The target was a DUF2914 domain-containing protein from Gammaproteobacteria.

Target sequence: MKISLSRFILFTTMAWCLVNTPAHAQDGIWDRDHIARGILTSGIEDREPVDDLGTETVHPGNAEWRVYFFTQVLQQNDMEIAHLWFHGGELVAEVALPIGSENWRTYSSKVIRPQDSGDWRVLVVNSEQEMLLEYNFYVAGSE

Starting nanobody, numbered sequentially along the chain: QVQLQESGGGLVQAGGSLRLSCAASGNLSSLLIVGWYRQAPGKEREFVAAIERGGRTNYADSVKGRFTISRDNAKNTVYLQMNSLKPEDTAVYYCASLVKKYWGQGTQVTVSS

Computed backbone of the complex, before any changes:
Amino acid sequence: MKISLSRFILFTTMAWCLVNTPAHAQDGIWDRDHIARGILTSGIEDREPVDDLGTETVHPGNAEWRVYFFTQVLQQNDMEIAHLWFHGGELVAEVALPIGSENWRTYSSKVIRPQDSGDWRVLVVNSEQEMLLEYNFYVAGSE
Amino acid sequence: QVQLQESGGGLVQAGGSLRLSCAASGNLSSLLIVGWYRQAPGKEREFVAAIERGGRTNYADSVKGRFTISRDNAKNTVYLQMNSLKPEDTAVYYCASLVKKYWGQGTQVTVSS
């Protein structure tokens, strides 16, 4: 049985099992009234994420690995949101996403190459200049 | 609604410095993220730097350590301080808001070797 220091630090003692708490545990803005879910995932099926990569993940080593940022957006009708992708502090993608109803699922994606390991960030902002979500994640390089 | 106007471009020798200004006609604090882009002849427009309302800054790798973006809400102005300029920094520099795309007209920066 193994206990990570991250779990011990964040709360729950013992043991394990848990759950590895990511080094980049969600510490940014998250407007829970307007973003019900924000999920980094390896794929989308039937408009839902297939998994949750969390805030720390490992590049699989293949040349083209596409990741998705899924958002379930509430009460932003007749607006647009944008997903702004940053790698190492550099803006690398800006994706405008229309919102069609009071409860809207939408996503954007980015190809992450093996050399694009390191710190990543997705900002979710709306057309009224409000920051709805800041999602920081780390991609460890493959060996 | 908000209009952006760049100024401060010009000709400078390699190794020199310039400070670009982006004046907002409306309330700058109403814009969440303001950034600088540049476009050299025959190339696509590329990201240079951005500053968020809360003060967080973001830079392209090619300019990190040489360029500094800042904002002065009292003057309704965003600045790009460009130091250690290189000939490859030669471009038209555009100020823009990142979410609602309000673009300026651009200011030419030419770095001679």

All structures and binding effects described here were computed, not measured.

The R53L substitution in the nanobody's CDR2 was predicted to impair binding. The arginine had donated a hydrogen bond to the backbone of target Q129, whereas leucine, with no polar group to offer, found no lasting partner. A new hydrogen bond between the backbone of nanobody V99 and target E94 apparently did not compensate.

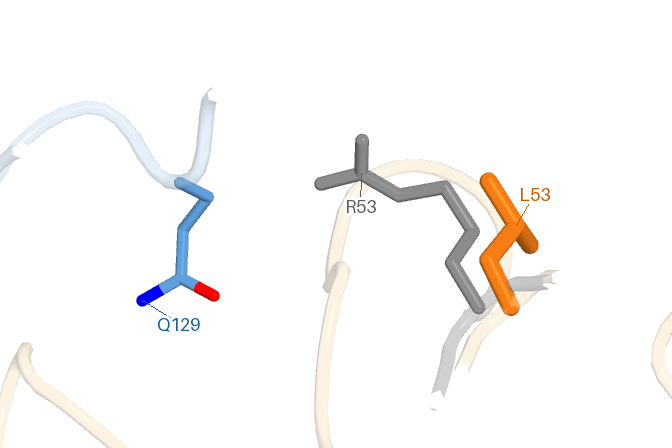
R53L beside target Q129, with the old side chain in gray, the new one in orange and target residues in blue. Each close-up shows one of several predicted models, with close polar atoms joined by dashes; the text counts only contacts that most of the models share.

For L98K in CDR3, the prediction was sharply diminished binding. The leucine had rested against target L91, and the lysine mutant could not be placed reliably on the target. Bringing a charge to a hydrophobic contact was a plausible cause.

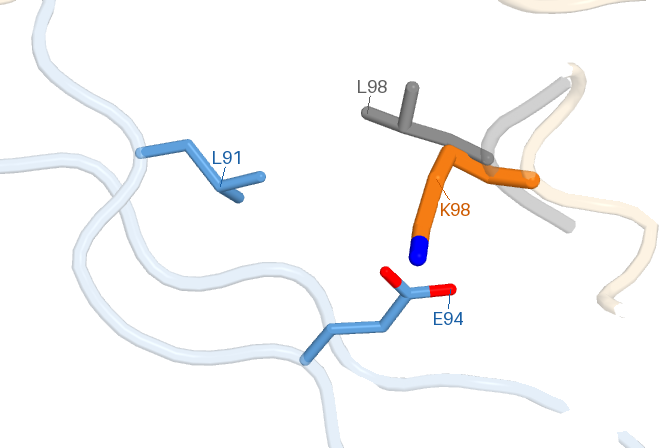
L98K laid onto the earlier design's pose, with target L91 and E94.

V99I, also in CDR3, was predicted to boost binding greatly. Isoleucine kept valine's contact with target V125 and extended to Q129, suggesting that its extra carbon filled available space while preserving the branched, nonpolar shape. Elsewhere, nanobody L32 gained contact with target E130, and nanobody N58 lost contact with target G89. This mutant became the working design.

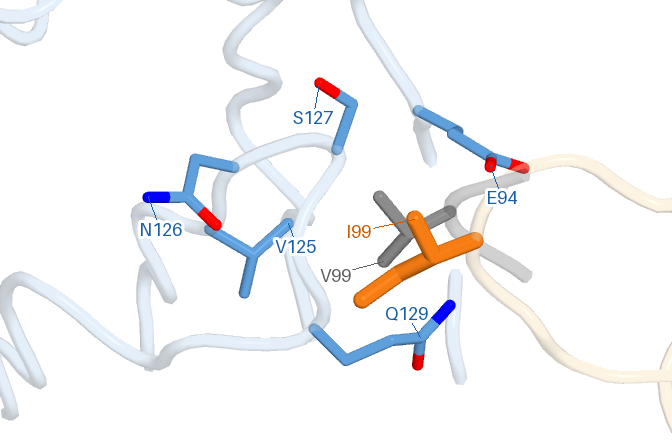
V99I with target E94, V125, N126, S127 and Q129.

In CDR1, L32F was predicted to impair binding severely. Leucine had lain against target V125, Q129, E130 and M131, with its backbone hydrogen-bonded to Q129. Phenylalanine kept that bond and most of the packing, but exchanged E130 for L123. The rigid ring may have fitted this surface less well despite remaining hydrophobic.

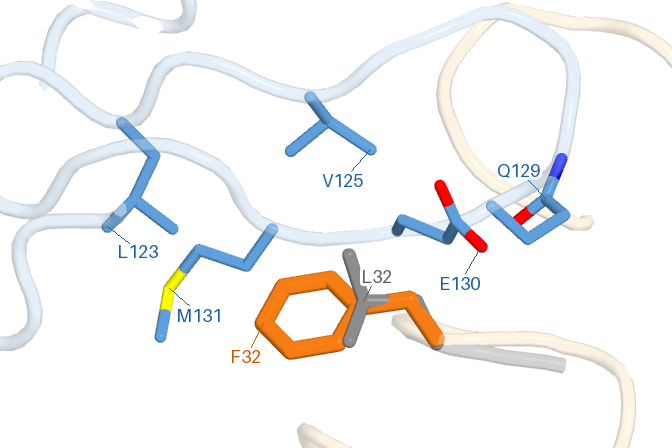
L32F with target L123, V125, Q129, E130 and M131.

A large drop in predicted binding followed R56S in CDR2. The arginine had formed a salt bridge with target E134 and lain against target R121, despite their like charges. Serine, short and neutral, sustained neither interaction. Nanobody N58 regained its contact with target G89, but this seemed a poor substitute.

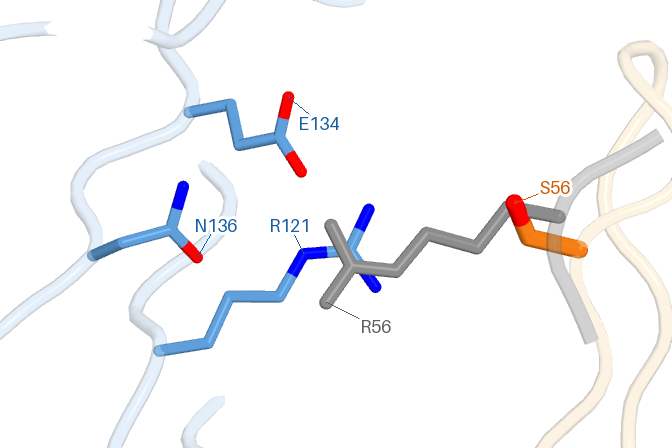
R56S with target R121, E134 and N136.

L32I was predicted to diminish binding greatly. Isoleucine retained the backbone hydrogen bond and the packing along target Q129, E130 and M131, but no longer met V125, and nanobody I99 lost its contact with target Q129. Since leucine and isoleucine are isomers, the result suggested that the position of the branch mattered, beyond size or hydrophobicity.

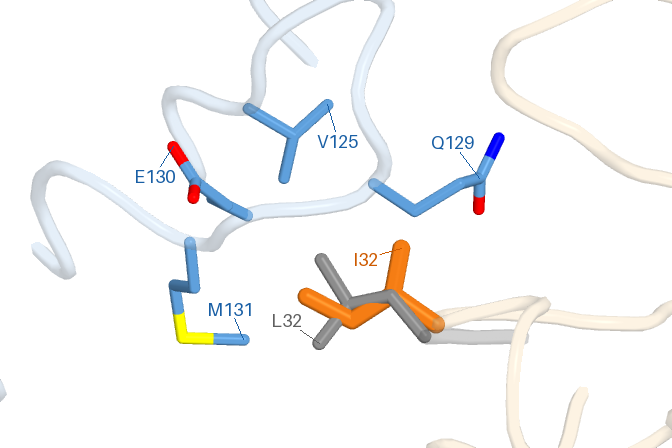
L32I with target V125, Q129, E130 and M131.

With R56Y, predicted binding was impaired. Tyrosine preserved the packing against target R121 but could not replace the salt bridge to E134. The penalty was milder than with serine, consistent with arginine contributing both a long packing surface and a useful charge.

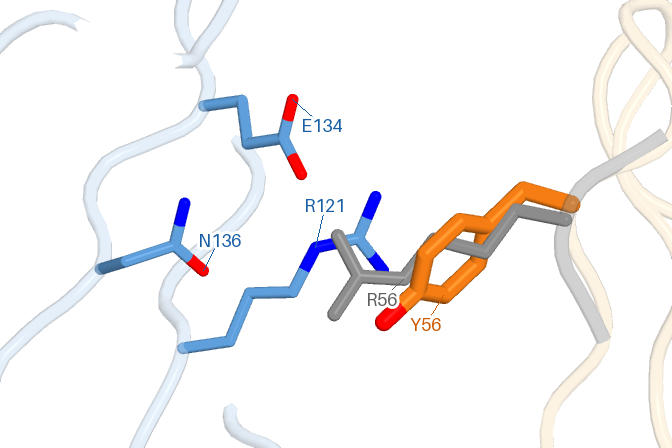
R56Y with target R121, E134 and N136.

The L98F mutant was predicted to have greatly diminished binding. In the working design, this leucine only grazed target L84, L91 and E94, while phenylalanine made glancing contact with E94 and Q129, away from the target's leucines. Nanobody A60 lost contact with target E90, and nanobody N58 regained target G89. Together with the lysine result, this suggested a site suited to a moderately sized aliphatic side chain.

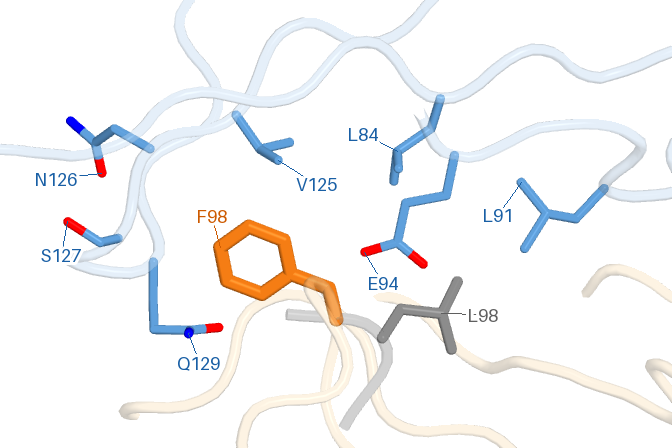
L98F with target L84, L91, E94, V125, N126, S127 and Q129.

S30T in CDR1 was predicted to impair binding severely. Serine and threonine each only brushed target Q129, so the contacts did not explain the loss.

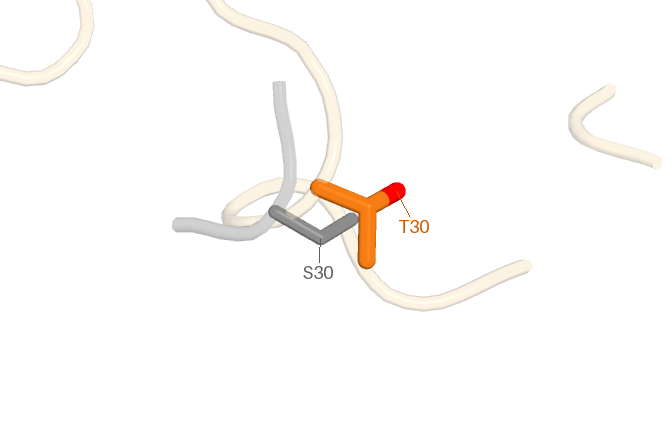
S30T, with no target residue close enough to be drawn.

N58Y in CDR2 was predicted to improve binding. Asparagine had packed against target F86 alone, whereas tyrosine covered F86 and G89 and hydrogen-bonded to R121. An aromatic ring with a polar tip seemed well matched to this mixed surface. Nanobody L98 also settled against target L84, although nanobody E52 lost its salt bridge to target R121. The working design now carried N58Y/V99I.

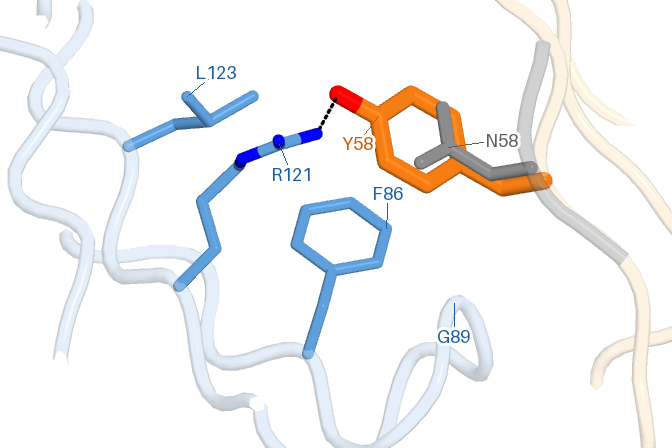
N58Y with target F86, G89, R121 and L123.

I99H was predicted to diminish binding. Isoleucine had packed against target V125, S127 and Q129. Histidine kept V125 but otherwise turned to E80, I81, A82 and N126, hydrogen-bonding to the E80 backbone and, through its own backbone, to E94. Nanobody L31 also moved against target Q129. The broader reach brought no benefit, perhaps because a polar ring suited the V125 patch less well than an aliphatic side chain.

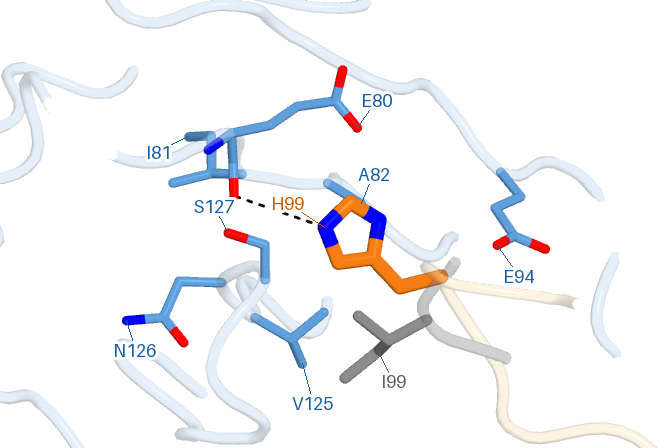
I99H with target E80, I81, A82, E94, V125, N126 and S127.

The CDR1 substitution L31W was predicted to impair binding greatly. Leucine had made only marginal contact with target Q129, yet the tryptophan mutant had no dependable binding pose. The bulky ring may have crowded the loop or the interface edge, though the contacts could not establish this.

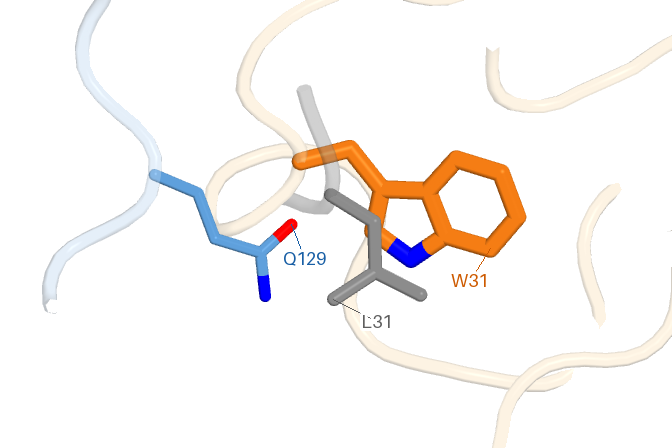
L31W beside target Q129.

Predicted binding fell steeply with Y58I. Tyrosine had packed against target F86 and G89 and hydrogen-bonded to R121, and with isoleucine the complex could no longer be modelled with confidence. Isoleucine lacked both the flat ring and the polar tip, so hydrophobicity alone appeared insufficient.

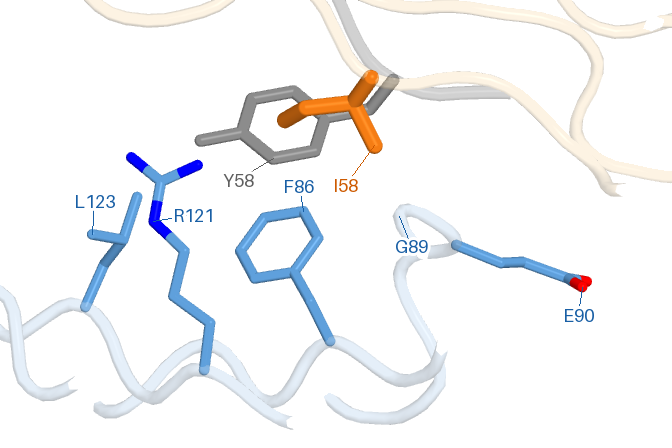
Y58I with target F86, G89, E90, R121 and L123.

Y58R, too, was predicted to diminish binding severely, and its placement on the target was uncertain. Arginine offered length and hydrogen-bonding groups, but would have put a positive charge near target R121, which had been tyrosine's hydrogen-bond partner. Repulsion was a possible explanation.

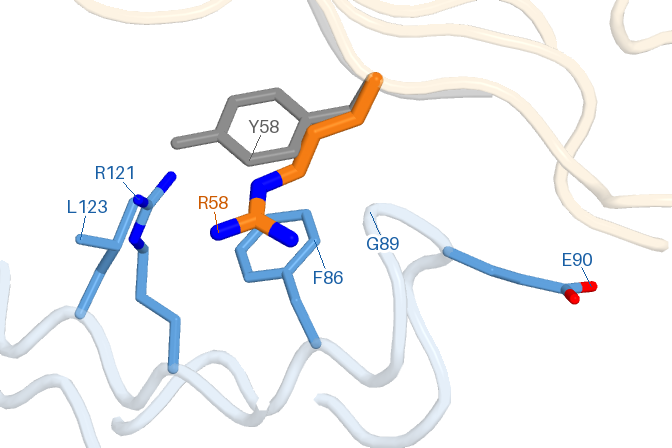
Y58R laid onto the earlier design's pose, with target F86, G89, E90, R121 and L123.

Y59R in CDR2 left predicted binding essentially unchanged. Both residues made the same backbone-to-backbone hydrogen bond with target G89, which probably explained why such different side chains were tolerated. The working design kept tyrosine.

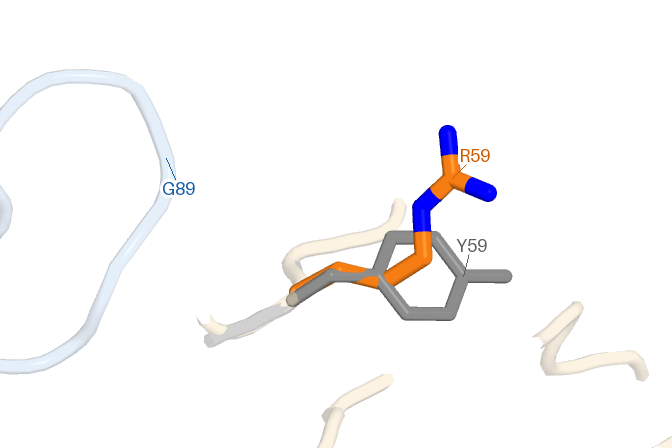
Y59R beside target G89.

In CDR3, S97N was predicted to make little difference to binding. Like serine, asparagine only skimmed target Q129. Nanobody L98 lost contact with target L84 and nanobody K100 with target S127, suggesting that these contacts were not essential. The substitution was not carried forward.

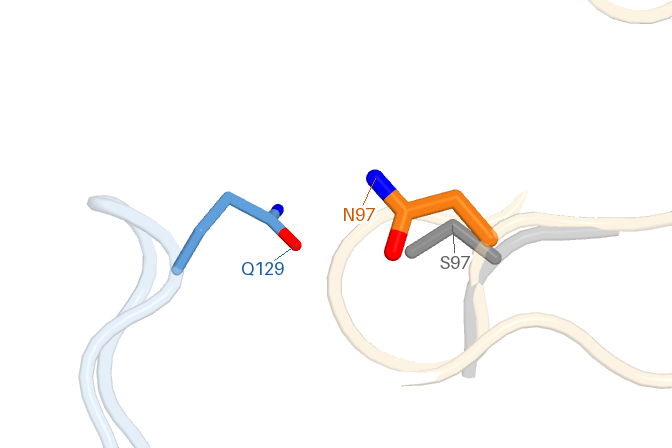
S97N beside target Q129.

Y58V was predicted to impair binding greatly. No reliable pose emerged, and valine could not be expected to reproduce tyrosine's span across target F86, G89 and R121. Small size was probably not the whole reason, since the original asparagine had supported a pose. Valine and isoleucine both lack a polar group and branch next to the backbone, and either feature might have been unfavorable.

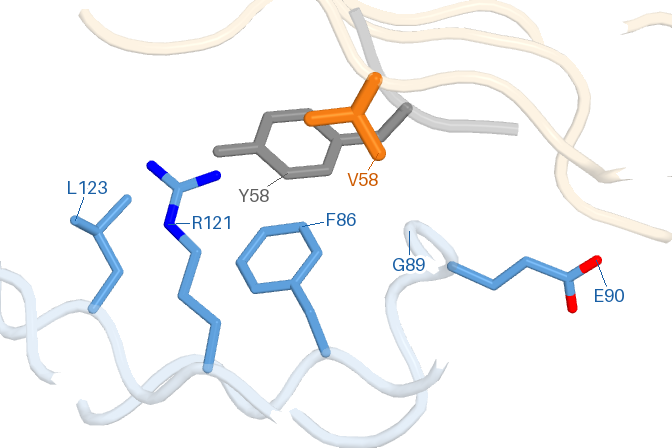
Y58V with target F86, G89, E90, R121 and L123.

L32I, now on the N58Y/V99I background, was again predicted to diminish binding sharply. This time no trustworthy pose replaced the one in which leucine met target V125, Q129, E130 and M131. The repeated loss supported a preference for leucine's particular shape.

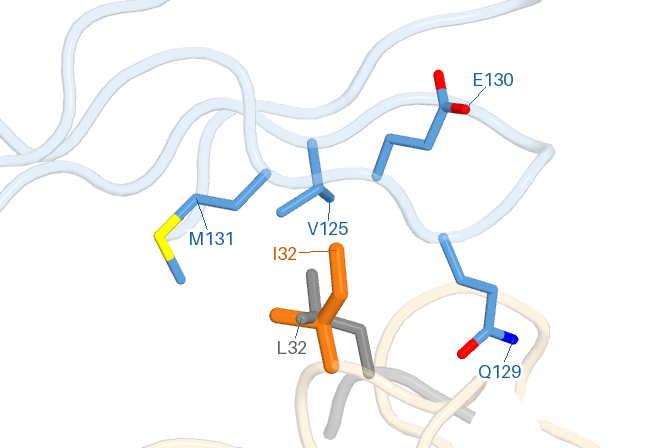
L32I with target V125, Q129, E130 and M131.

The best design overall was N58Y/V99I, which had a confidently modelled interface and was predicted to boost binding greatly over the starting nanobody.

Final sequence: QVQLQESGGGLVQAGGSLRLSCAASGNLSSLLIVGWYRQAPGKEREFVAAIERGGRTYYADSVKGRFTISRDNAKNTVYLQMNSLKPEDTAVYYCASLIKKYWGQGTQVTVSS

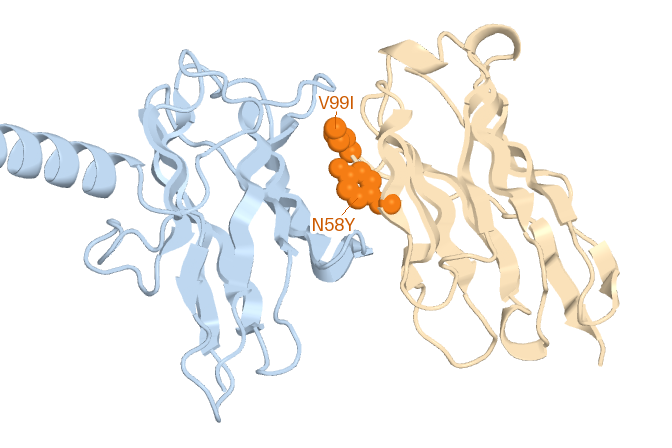
The whole final complex, with the target in pale blue, the nanobody in pale orange and the side chains that differ from the start as orange spheres.

The predictions favored closely fitting aliphatic side chains on the target's hydrophobic strand surface and adjoining loop: nanobody L32 against target V125 and Q129 through M131, nanobody I99 against target V125, S127 and Q129, and nanobody L98 against target L84 and L91. In CDR2, they favored tyrosine at position 58 to span target F86, G89 and R121, arginine at 56 to pair with target E134, and arginine at 53 to reach the target's Q129 backbone.

Other modelled contacts were never tested by substitution, including nanobody F47 against target E90 and L91, nanobody Y37 and K101 with target E94, and nanobody K64 with the backbone of target G88. Nanobody positions 59 and 97 each tolerated the alternative tried.

The predictions argued against rings at nanobody positions 32, 98 and 99, isoleucine at 32, lysine at 98, branched aliphatic residues or arginine at 58, and removal of the arginines at 53 and 56. They also favored leaving S30 and L31 alone, since even these lightly contacting positions carried large predicted penalties when enlarged.